# Designing an antibody against a TonB C-terminal domain protein

A tryptophan sits on a strand of the target, with valine and isoleucine side chains nearby and charged residues around them. The target is a TonB C-terminal domain-containing protein from Flavobacteriaceae, and the binder is an antibody Fv with a heavy chain (HC) and a light chain (LC). Every structure and binding effect here is computed rather than measured.

Target: MLRRTLSFLFFILLCTSCEYFWSSSSTSKSNLEVANTIIDFTKVDTYPVFSDCENYAESDNQKDCFYKMLPQKLGESLSKEDIKVKKVVNDVAWIDILIDNTGRTSLVDIISTTEIDEQIPDFRKIIEQSINRLPTMFPAKKQGILVRSQYRMAIEVKTI

Starting design: VH: QVQLQQSGAELMKPGASVKISCKATGYDFIFGNMEWVKQRPGHGLEWIGEIGLYRLKPHYNEKFKGKATFTADKSSNTAYMQLSSLTSEDSAVYYCARVLFRGGRSMYYWGQGTSVTVSS VL: DIKMTQSPSSMYASLGERVTITCKASQDISNYLNWFQQKPGKSPKTLIYRASKLADGVPSRFSGSGSGQDYSLTISSLEYEDMGIYYCLQMYRGPRTFGSGTKLEIK

Backbone model:
Amino acid sequence: MLRRTLSFLFFILLCTSCEYFWSSSSTSKSNLEVANTIIDFTKVDTYPVFSDCENYAESDNQKDCFYKMLPQKLGESLSKEDIKVKKVVNDVAWIDILIDNTGRTSLVDIISTTEIDEQIPDFRKIIEQSINRLPTMFPAKKQGILVRSQYRMAIEVKTI
Amino acid sequence: QVQLQQSGAELMKPGASVKISCKATGYDFIFGNMEWVKQRPGHGLEWIGEIGLYRLKPHYNEKFKGKATFTADKSSNTAYMQLSSLTSEDSAVYYCARVLFRGGRSMYYWGQGTSVTVSS
Amino acid sequence: DIKMTQSPSSMYASLGERVTITCKASQDISNYLNWFQQKPGKSPKTLIYRASKLADGVPSRFSGSGSGQDYSLTISSLEYEDMGIYYCLQMYRGPRTFGSGTKLEIK
Repeated sequence: MLRRTLSFLFFILLCTSCEYFWSSSSTSKSNLEVANTIIDFTKVDTYPVFSDCENYAESDNQKDCFYKMLPQKLGESLSKEDIKVKKVVNDVAWIDILIDNTGRTSLVDIISTTEIDEQIPDFRKIIEQSINRLPTMFPAKKQGILVRSQYRMAIEVKTI
Repeated sequence: QVQLQQSGAELMKPGASVKISCKATGYDFIFGNMEWVKQRPGHGLEWIGEIGLYRLKPHYNEKFKGKATFTADKSSNTAYMQLSSLTSEDSAVYYCARVLFRGGRSMYYWGQGTSVTVSS
Repeated sequence: DIKMTQSPSSMYASLGERVTITCKASQDISNYLNWFQQKPGKSPKTLIYRASKLADGVPSRFSGSGSGQDYSLTISSLEYEDMGIYYCLQMYRGPRTFGSGTKLEIK
């Protein structure tokens, strides 16, 4: 009876030592996801056109195609980044982007959180590079003139 | 026009709690964070923390964990900071502040400040 | 935490004088630095953002410079309305941290 209880206590101590051995700090992978909400500051007549949207020349379908494709293209570009974090992150940053009158996209600025900044030191650089990888679009039009346009988007940062 | 309007001055006793409000107007409330800053004579400005207004997720300076609690009400465009277990060290002017996009630039905007005095 | 060392803590200067205030960060903050002015009884007012960019409505006699760890605010020709306390703030990492302030007085 007593030898069996000592054997179980010894195995319990070994299991707790194994848990301690496995408790080492490790990095977790994090995703950058683009929310589907887009804020349009410019109110153009014709929105920028990705090549995927060329068949939607009519105004209503063209706008909807742009609004669908912009988050998708940015999300695909962001997915090329391998982001490691030490703590669970579930946060949102806001970005403003500019699509110029040649159809090239650039980062205007970011409003981040201190948790994102701490966990992802290169966050702004990662976002800027991902935006710069976006394909050149046909630019927006207003009153028949090629114009710049500006959009606000949310970037969700989640630990997998 | 962007405005951050804070609640009025508070005279408090030690051990009490106080809740300061900050109402935002002239900008969409959910875009970005509300930040909170403490100012005492001789101690300059101290960042207390922020609350992300999209998900209402607070982030605290470690120095103020357990002291400050952030909340917000999207329907009234109002952020709140509660200070608990007040001591004389909590006597200060407290500001809410926001970084907002304006004219393609991210700019800090400040509330008018709320004076909290803790008397023994 | 990133420490911001601001110099000087106070100074006197004459009207029309060129004034320079410095902030040194304990690590590279990649130009994520703001400058604020605070007048007695008032809330802070943004002067400079992103180290060198002039905020709307701020006189052009104010300028910001620097990179990495070392940043400066310059007033090219001091005016009476420039009296007050000046602060830097790093926005590179949490917690956000202020310099200790510089009180600017006119002789």

Antibody residues carry HC or LC and are numbered sequentially along each chain. Numbered residues without a chain label belong to the target.

Trial 1. Mutating HC lysine 57 to tyrosine is predicted to put the variant behind the starting design. In CDR-H2, the lysine hydrogen-bonds to the Asn90 backbone and forms a salt bridge with Glu115. Tyrosine cannot supply that charge, though the variant's placement is too uncertain to show what it does instead.

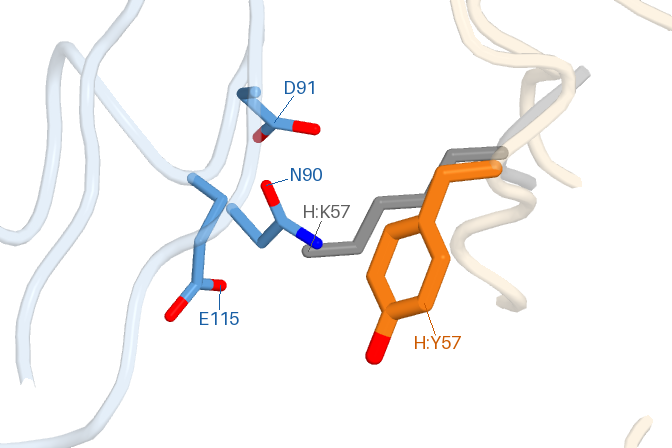
HC lysine 57 (gray) to tyrosine (orange), with target Asn90, Asp91 and Glu115 in blue. Dashes in these pictures mark polar contacts in a single prediction; the text follows the consensus of the predictions, so the two can differ.

Trial 2. All told, the HC asparagine 33 to leucine variant is predicted to bind more strongly. This CDR-H1 position trades a hydrogen bond to the Ser112 backbone for packing against Ile111, suggesting that a nonpolar neighbor suits the isoleucine. LC Arg50 also loses a close approach to the like-charged Arg124. The leucine is carried forward.

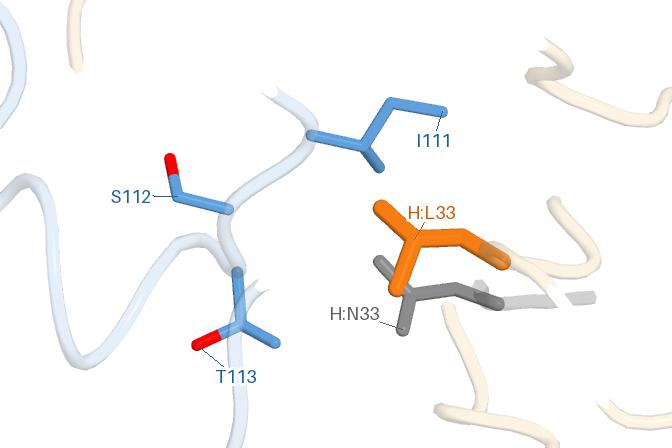
HC asparagine 33 to leucine, with target Ile111, Ser112 and Thr113.

Trial 3. If you mutate HC phenylalanine 31 to glutamine, predicted binding goes up. The ring lies against Trp94 and Arg152. Glutamine keeps the tryptophan contact, reaches Ile39 and hydrogen-bonds to Arg152, so its carbon stem and polar tip seem to fit this mixed patch. The glutamine stays.

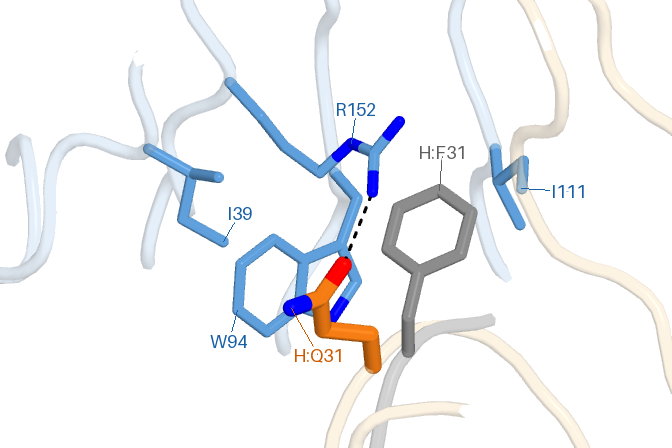
HC phenylalanine 31 to glutamine, with target Ile39, Trp94, Ile111 and Arg152.

Trial 4. Versus the best design so far, HC phenylalanine 101 to tyrosine gives what is predicted to be the weaker binder. This CDR-H3 ring nestles among Trp94, Ile95, Asp96, Asp109, Ile110, Ile111 and Arg152. Tyrosine instead meets Phe41 and hydrogen-bonds to Gln150, while HC Ser106 loses its backbone bond to Asp109. The original spot probably has little tolerance for a polar tip.

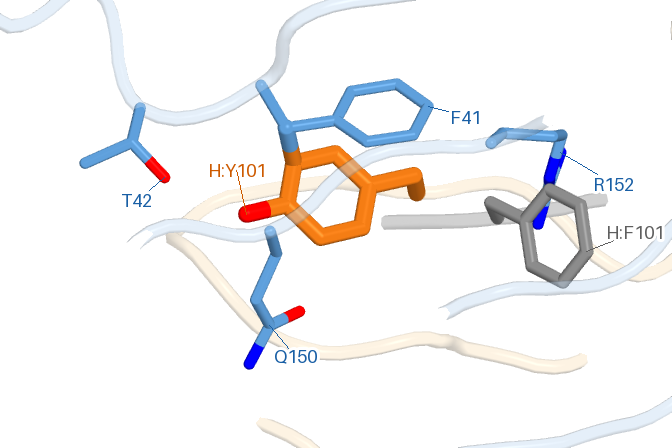
HC phenylalanine 101 to tyrosine, with the old binder laid onto the new pose, near target Phe41, Gln150 and Arg152.

Trial 5. If I had to sum up the prediction for HC tyrosine 54 to arginine plus LC glycine 94 to asparagine, it would be "far worse". The tyrosine covers Val92 and Trp94, and the glycine just grazes Thr114. Lost aromatic packing or new crowding could be responsible, but no reliable pose emerges and neither mutation is tried alone.

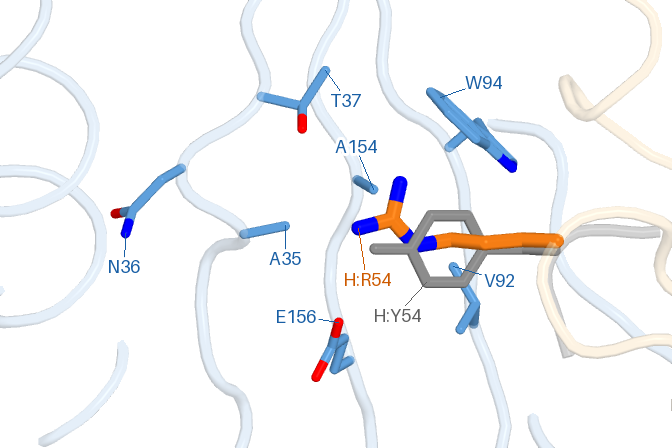
HC tyrosine 54 to arginine, with target residues including Val92, Trp94 and Glu156.

Trial 6. If the binder takes on HC leucine 33 to tyrosine and HC glycine 104 to arginine, its predicted engagement is severely impaired. The tyrosine spreads from Ile111 onto Ser112 and Thr113. The arginine, replacing a glycine that skims the surface near Asp96, ends up against the positive Arg148. Repulsion and extra bulk are both plausible causes.

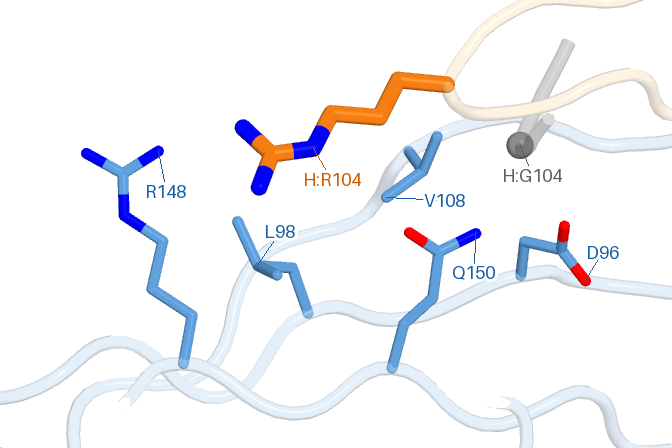
HC glycine 104 to arginine, with target residues including Asp96, Arg148 and Gln150.

Trial 7. Mutating HC arginine 102 to lysine should leave predicted binding about level with the best design so far. Neither side chain makes lasting contact with the target, and the charge is unchanged. The arginine stays for now.

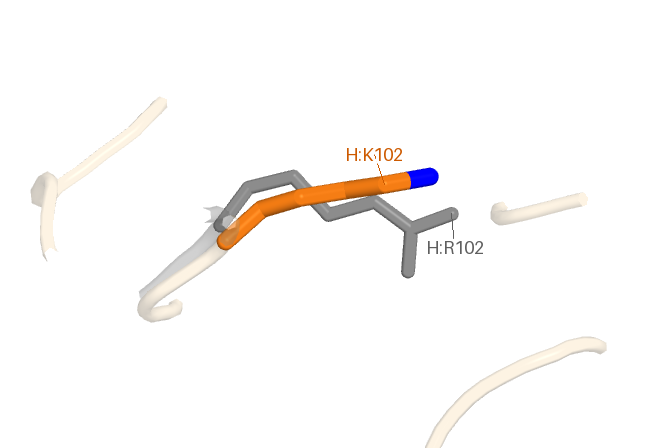
HC arginine 102 to lysine, with no target residue close enough to draw.

Trial 8. Taken together, HC arginine 55 to asparagine and HC arginine 102 to lysine are predicted to bind the target more strongly. The lysine still has no steady partner and is neutral alone, which points to position 55. There, asparagine keeps the Val92 contact while giving up both a salt bridge to Glu156 and a like-charge approach to Lys158. The salt bridge may be worth little in such mixed surroundings. Both mutations are carried forward.

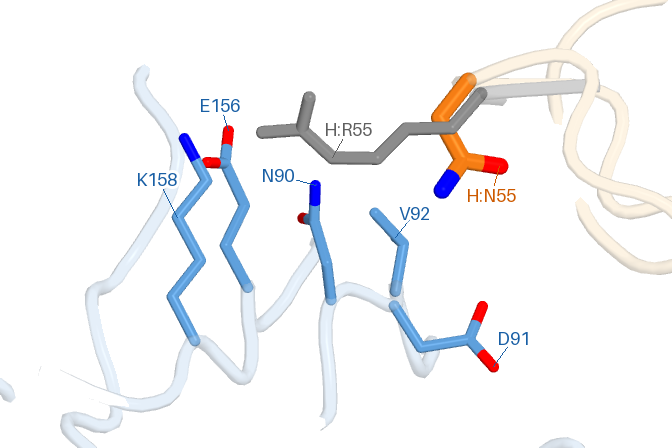
HC arginine 55 to asparagine, with target residues including Val92, Glu156 and Lys158.

Trial 9. If you mutate HC asparagine 55 back to arginine and HC phenylalanine 101 to arginine, predicted binding drops sharply. HC Arg55 bonds to Asn90 and Glu156, and HC Arg101 to Asp96 and Gln150. Yet position 101 loses its packing on Trp94 and the isoleucines, and HC Ser106 again loses its backbone bond to Asp109. The new salt bridges apparently cannot compensate, though the two mutations' shares are unknown.

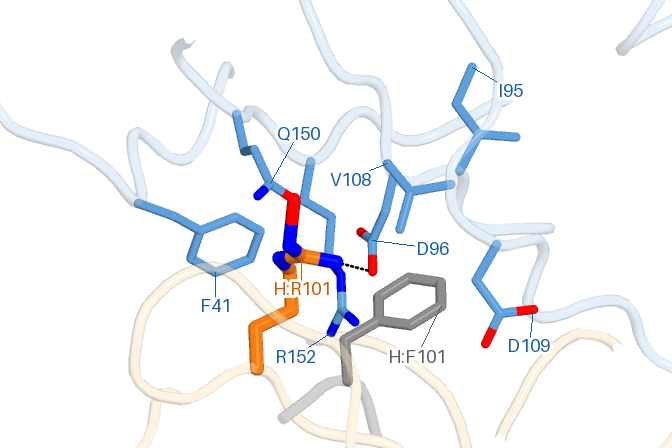
HC phenylalanine 101 to arginine, with target residues including Phe41, Asp96 and Gln150.

Trial 10. Against the best design so far, the HC histidine 59 to leucine variant is expected to be a much weaker binder. The histidine hydrogen-bonds to Asp91 and rests against Thr113 and Glu115. Leucine retains only the Glu115 contact, and probably suits this acidic corner poorly because its side chain cannot hydrogen-bond.

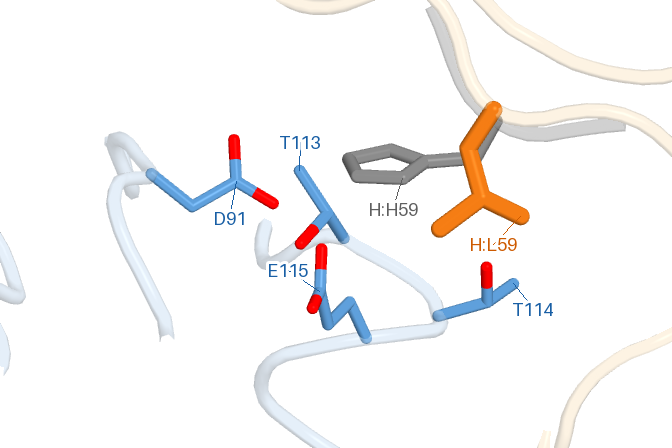
HC histidine 59 to leucine, with target Asp91, Thr113, Thr114 and Glu115.

Trial 11. In a word, the prediction for HC glycine 32 to proline is "worse". Glycine only brushes Trp94 and Ile111, whereas proline presses on both and on Arg152. However, HC Tyr27 loses its hydrogen bond to Arg152, HC Gln31 leaves Ile39 and HC Asn55 leaves Val92. Filling this gap seems to disturb the neighbors.

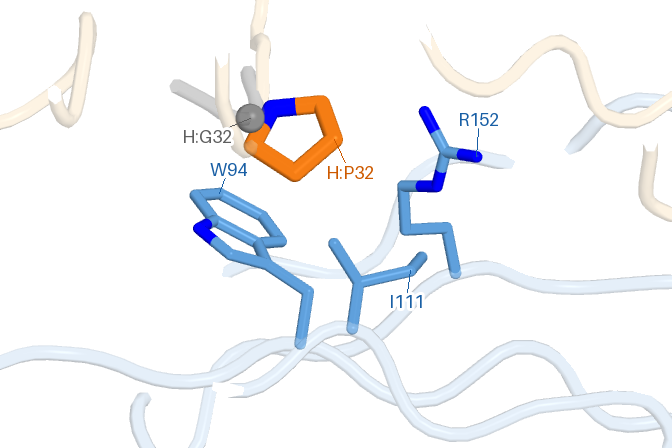
HC glycine 32 to proline, with target Trp94, Ile111 and Arg152.

Trial 12. With LC tyrosine 32 to glutamate and LC arginine 93 to proline, engagement is expected to be impaired. The tyrosine lightly touches Arg124, but the glutamate forms no steady contact despite its opposite charge. Proline keeps the arginine's contact with Asp117 and loses Pro121. Either loss could contribute.

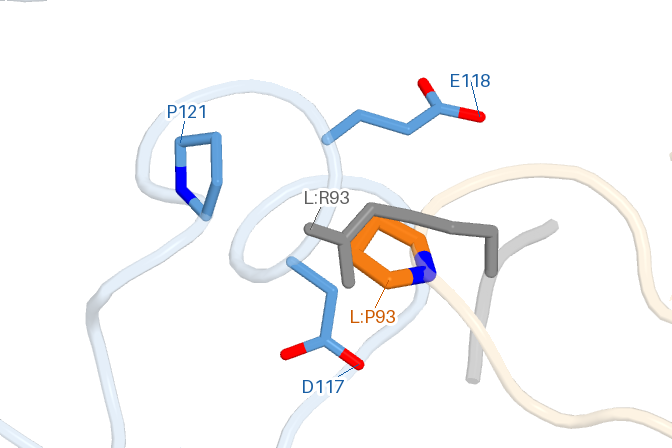
LC arginine 93 to proline, with target Asp117, Glu118 and Pro121.

Trial 13. Combining HC histidine 59 to leucine with LC glycine 94 to serine should land far behind the best design so far in predicted binding. The histidine's bond to Asp91 is again removed, and a side chain is added near Thr114, but the variant has no dependable pose. The leucine is very costly alone, so this says little about the serine.

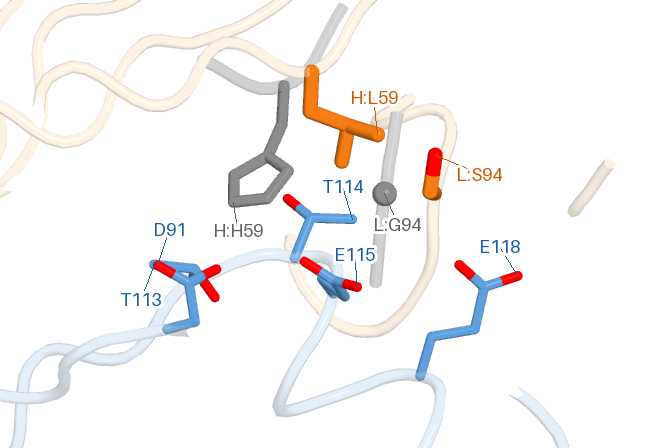
HC histidine 59 to leucine and LC glycine 94 to serine, with target residues including Asp91, Thr114 and Glu115.

Trial 14. Overall, the HC glycine 32 to tyrosine variant is predicted to bind much more weakly. The ring does not settle onto Trp94 and Ile111, and merely grazes Arg152. As with proline, HC Tyr27 loses its bond to Arg152, and the HC Ser106 backbone bond to Asp109 goes too. Both results suggest there is little room here.

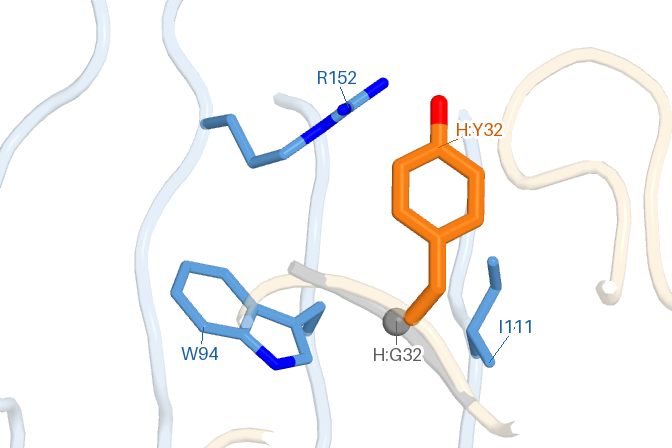
HC glycine 32 to tyrosine, with target Trp94, Ile111 and Arg152.

Trial 15. If you mutate HC leucine 33 to serine and HC lysine 57 to glutamine, computed binding falls steeply. Serine gives up the Ile111 packing and scarcely reaches Thr113. Glutamine hovers by Asn90 and Asp91 without the lysine's backbone hydrogen bond. Both lose their hold, so the cost cannot be assigned to either one.

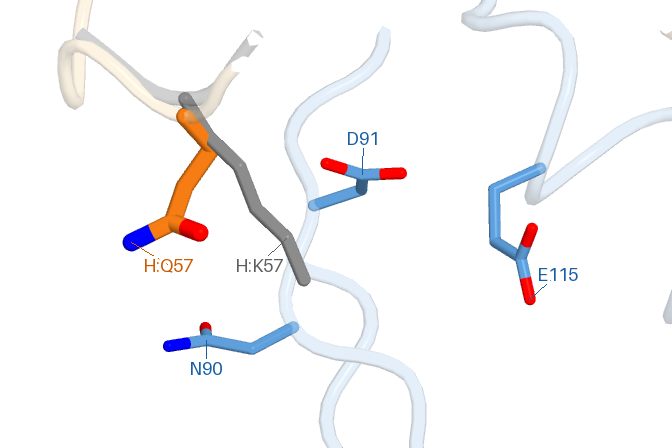
HC lysine 57 to glutamine, with target Asn90, Asp91 and Glu115.

The best design overall comes from trial 8. It carries HC Gln31, Leu33, Asn55 and Lys102, has a confidently modelled interface, and is predicted to bind far better than the starting design.

Final design: VH: QVQLQQSGAELMKPGASVKISCKATGYDFIQGLMEWVKQRPGHGLEWIGEIGLYNLKPHYNEKFKGKATFTADKSSNTAYMQLSSLTSEDSAVYYCARVLFKGGRSMYYWGQGTSVTVSS VL: DIKMTQSPSSMYASLGERVTITCKASQDISNYLNWFQQKPGKSPKTLIYRASKLADGVPSRFSGSGSGQDYSLTISSLEYEDMGIYYCLQMYRGPRTFGSGTKLEIK

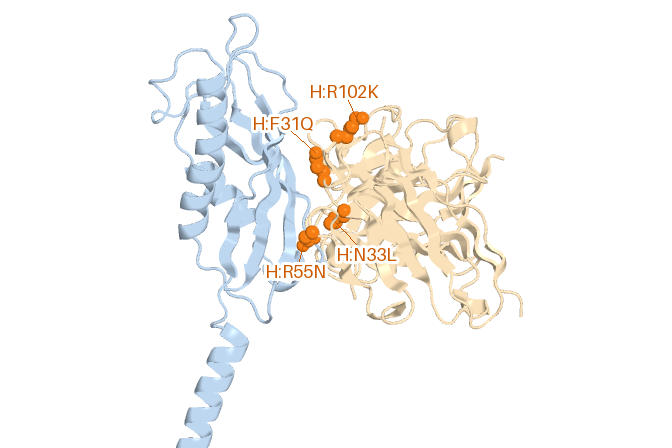
The final complex, with the target in pale blue, the binder in pale orange and the mutated side chains as orange spheres.

For this target, the predictions favor close packing on the strand surface around Val92, Trp94 and Ile111. That means phenylalanine at HC 101, leucine at HC 33 and glycine at HC 32. HC Tyr54 also covers this surface, though it is never mutated alone.

Around that center, they favor well-placed polar groups: HC Gln31 and HC Tyr27 at Arg152, HC His59 at Asp91, and HC Lys57 at the Asn90 backbone. HC 55 does better with a small neutral amide than with arginine, while HC 102 accepts arginine or lysine. The bonds from HC Glu50 to Thr114 and HC Ser106 to Asp109 also support the modelled interface, but neither residue is varied.

The predictions argue against a polar tip at HC 101, bulk at HC 32 and leucine at HC 59, and more tentatively against positive charge beside Arg148. An added contact or salt bridge appears to be a poor trade when it displaces the packing and hydrogen bonds already in place.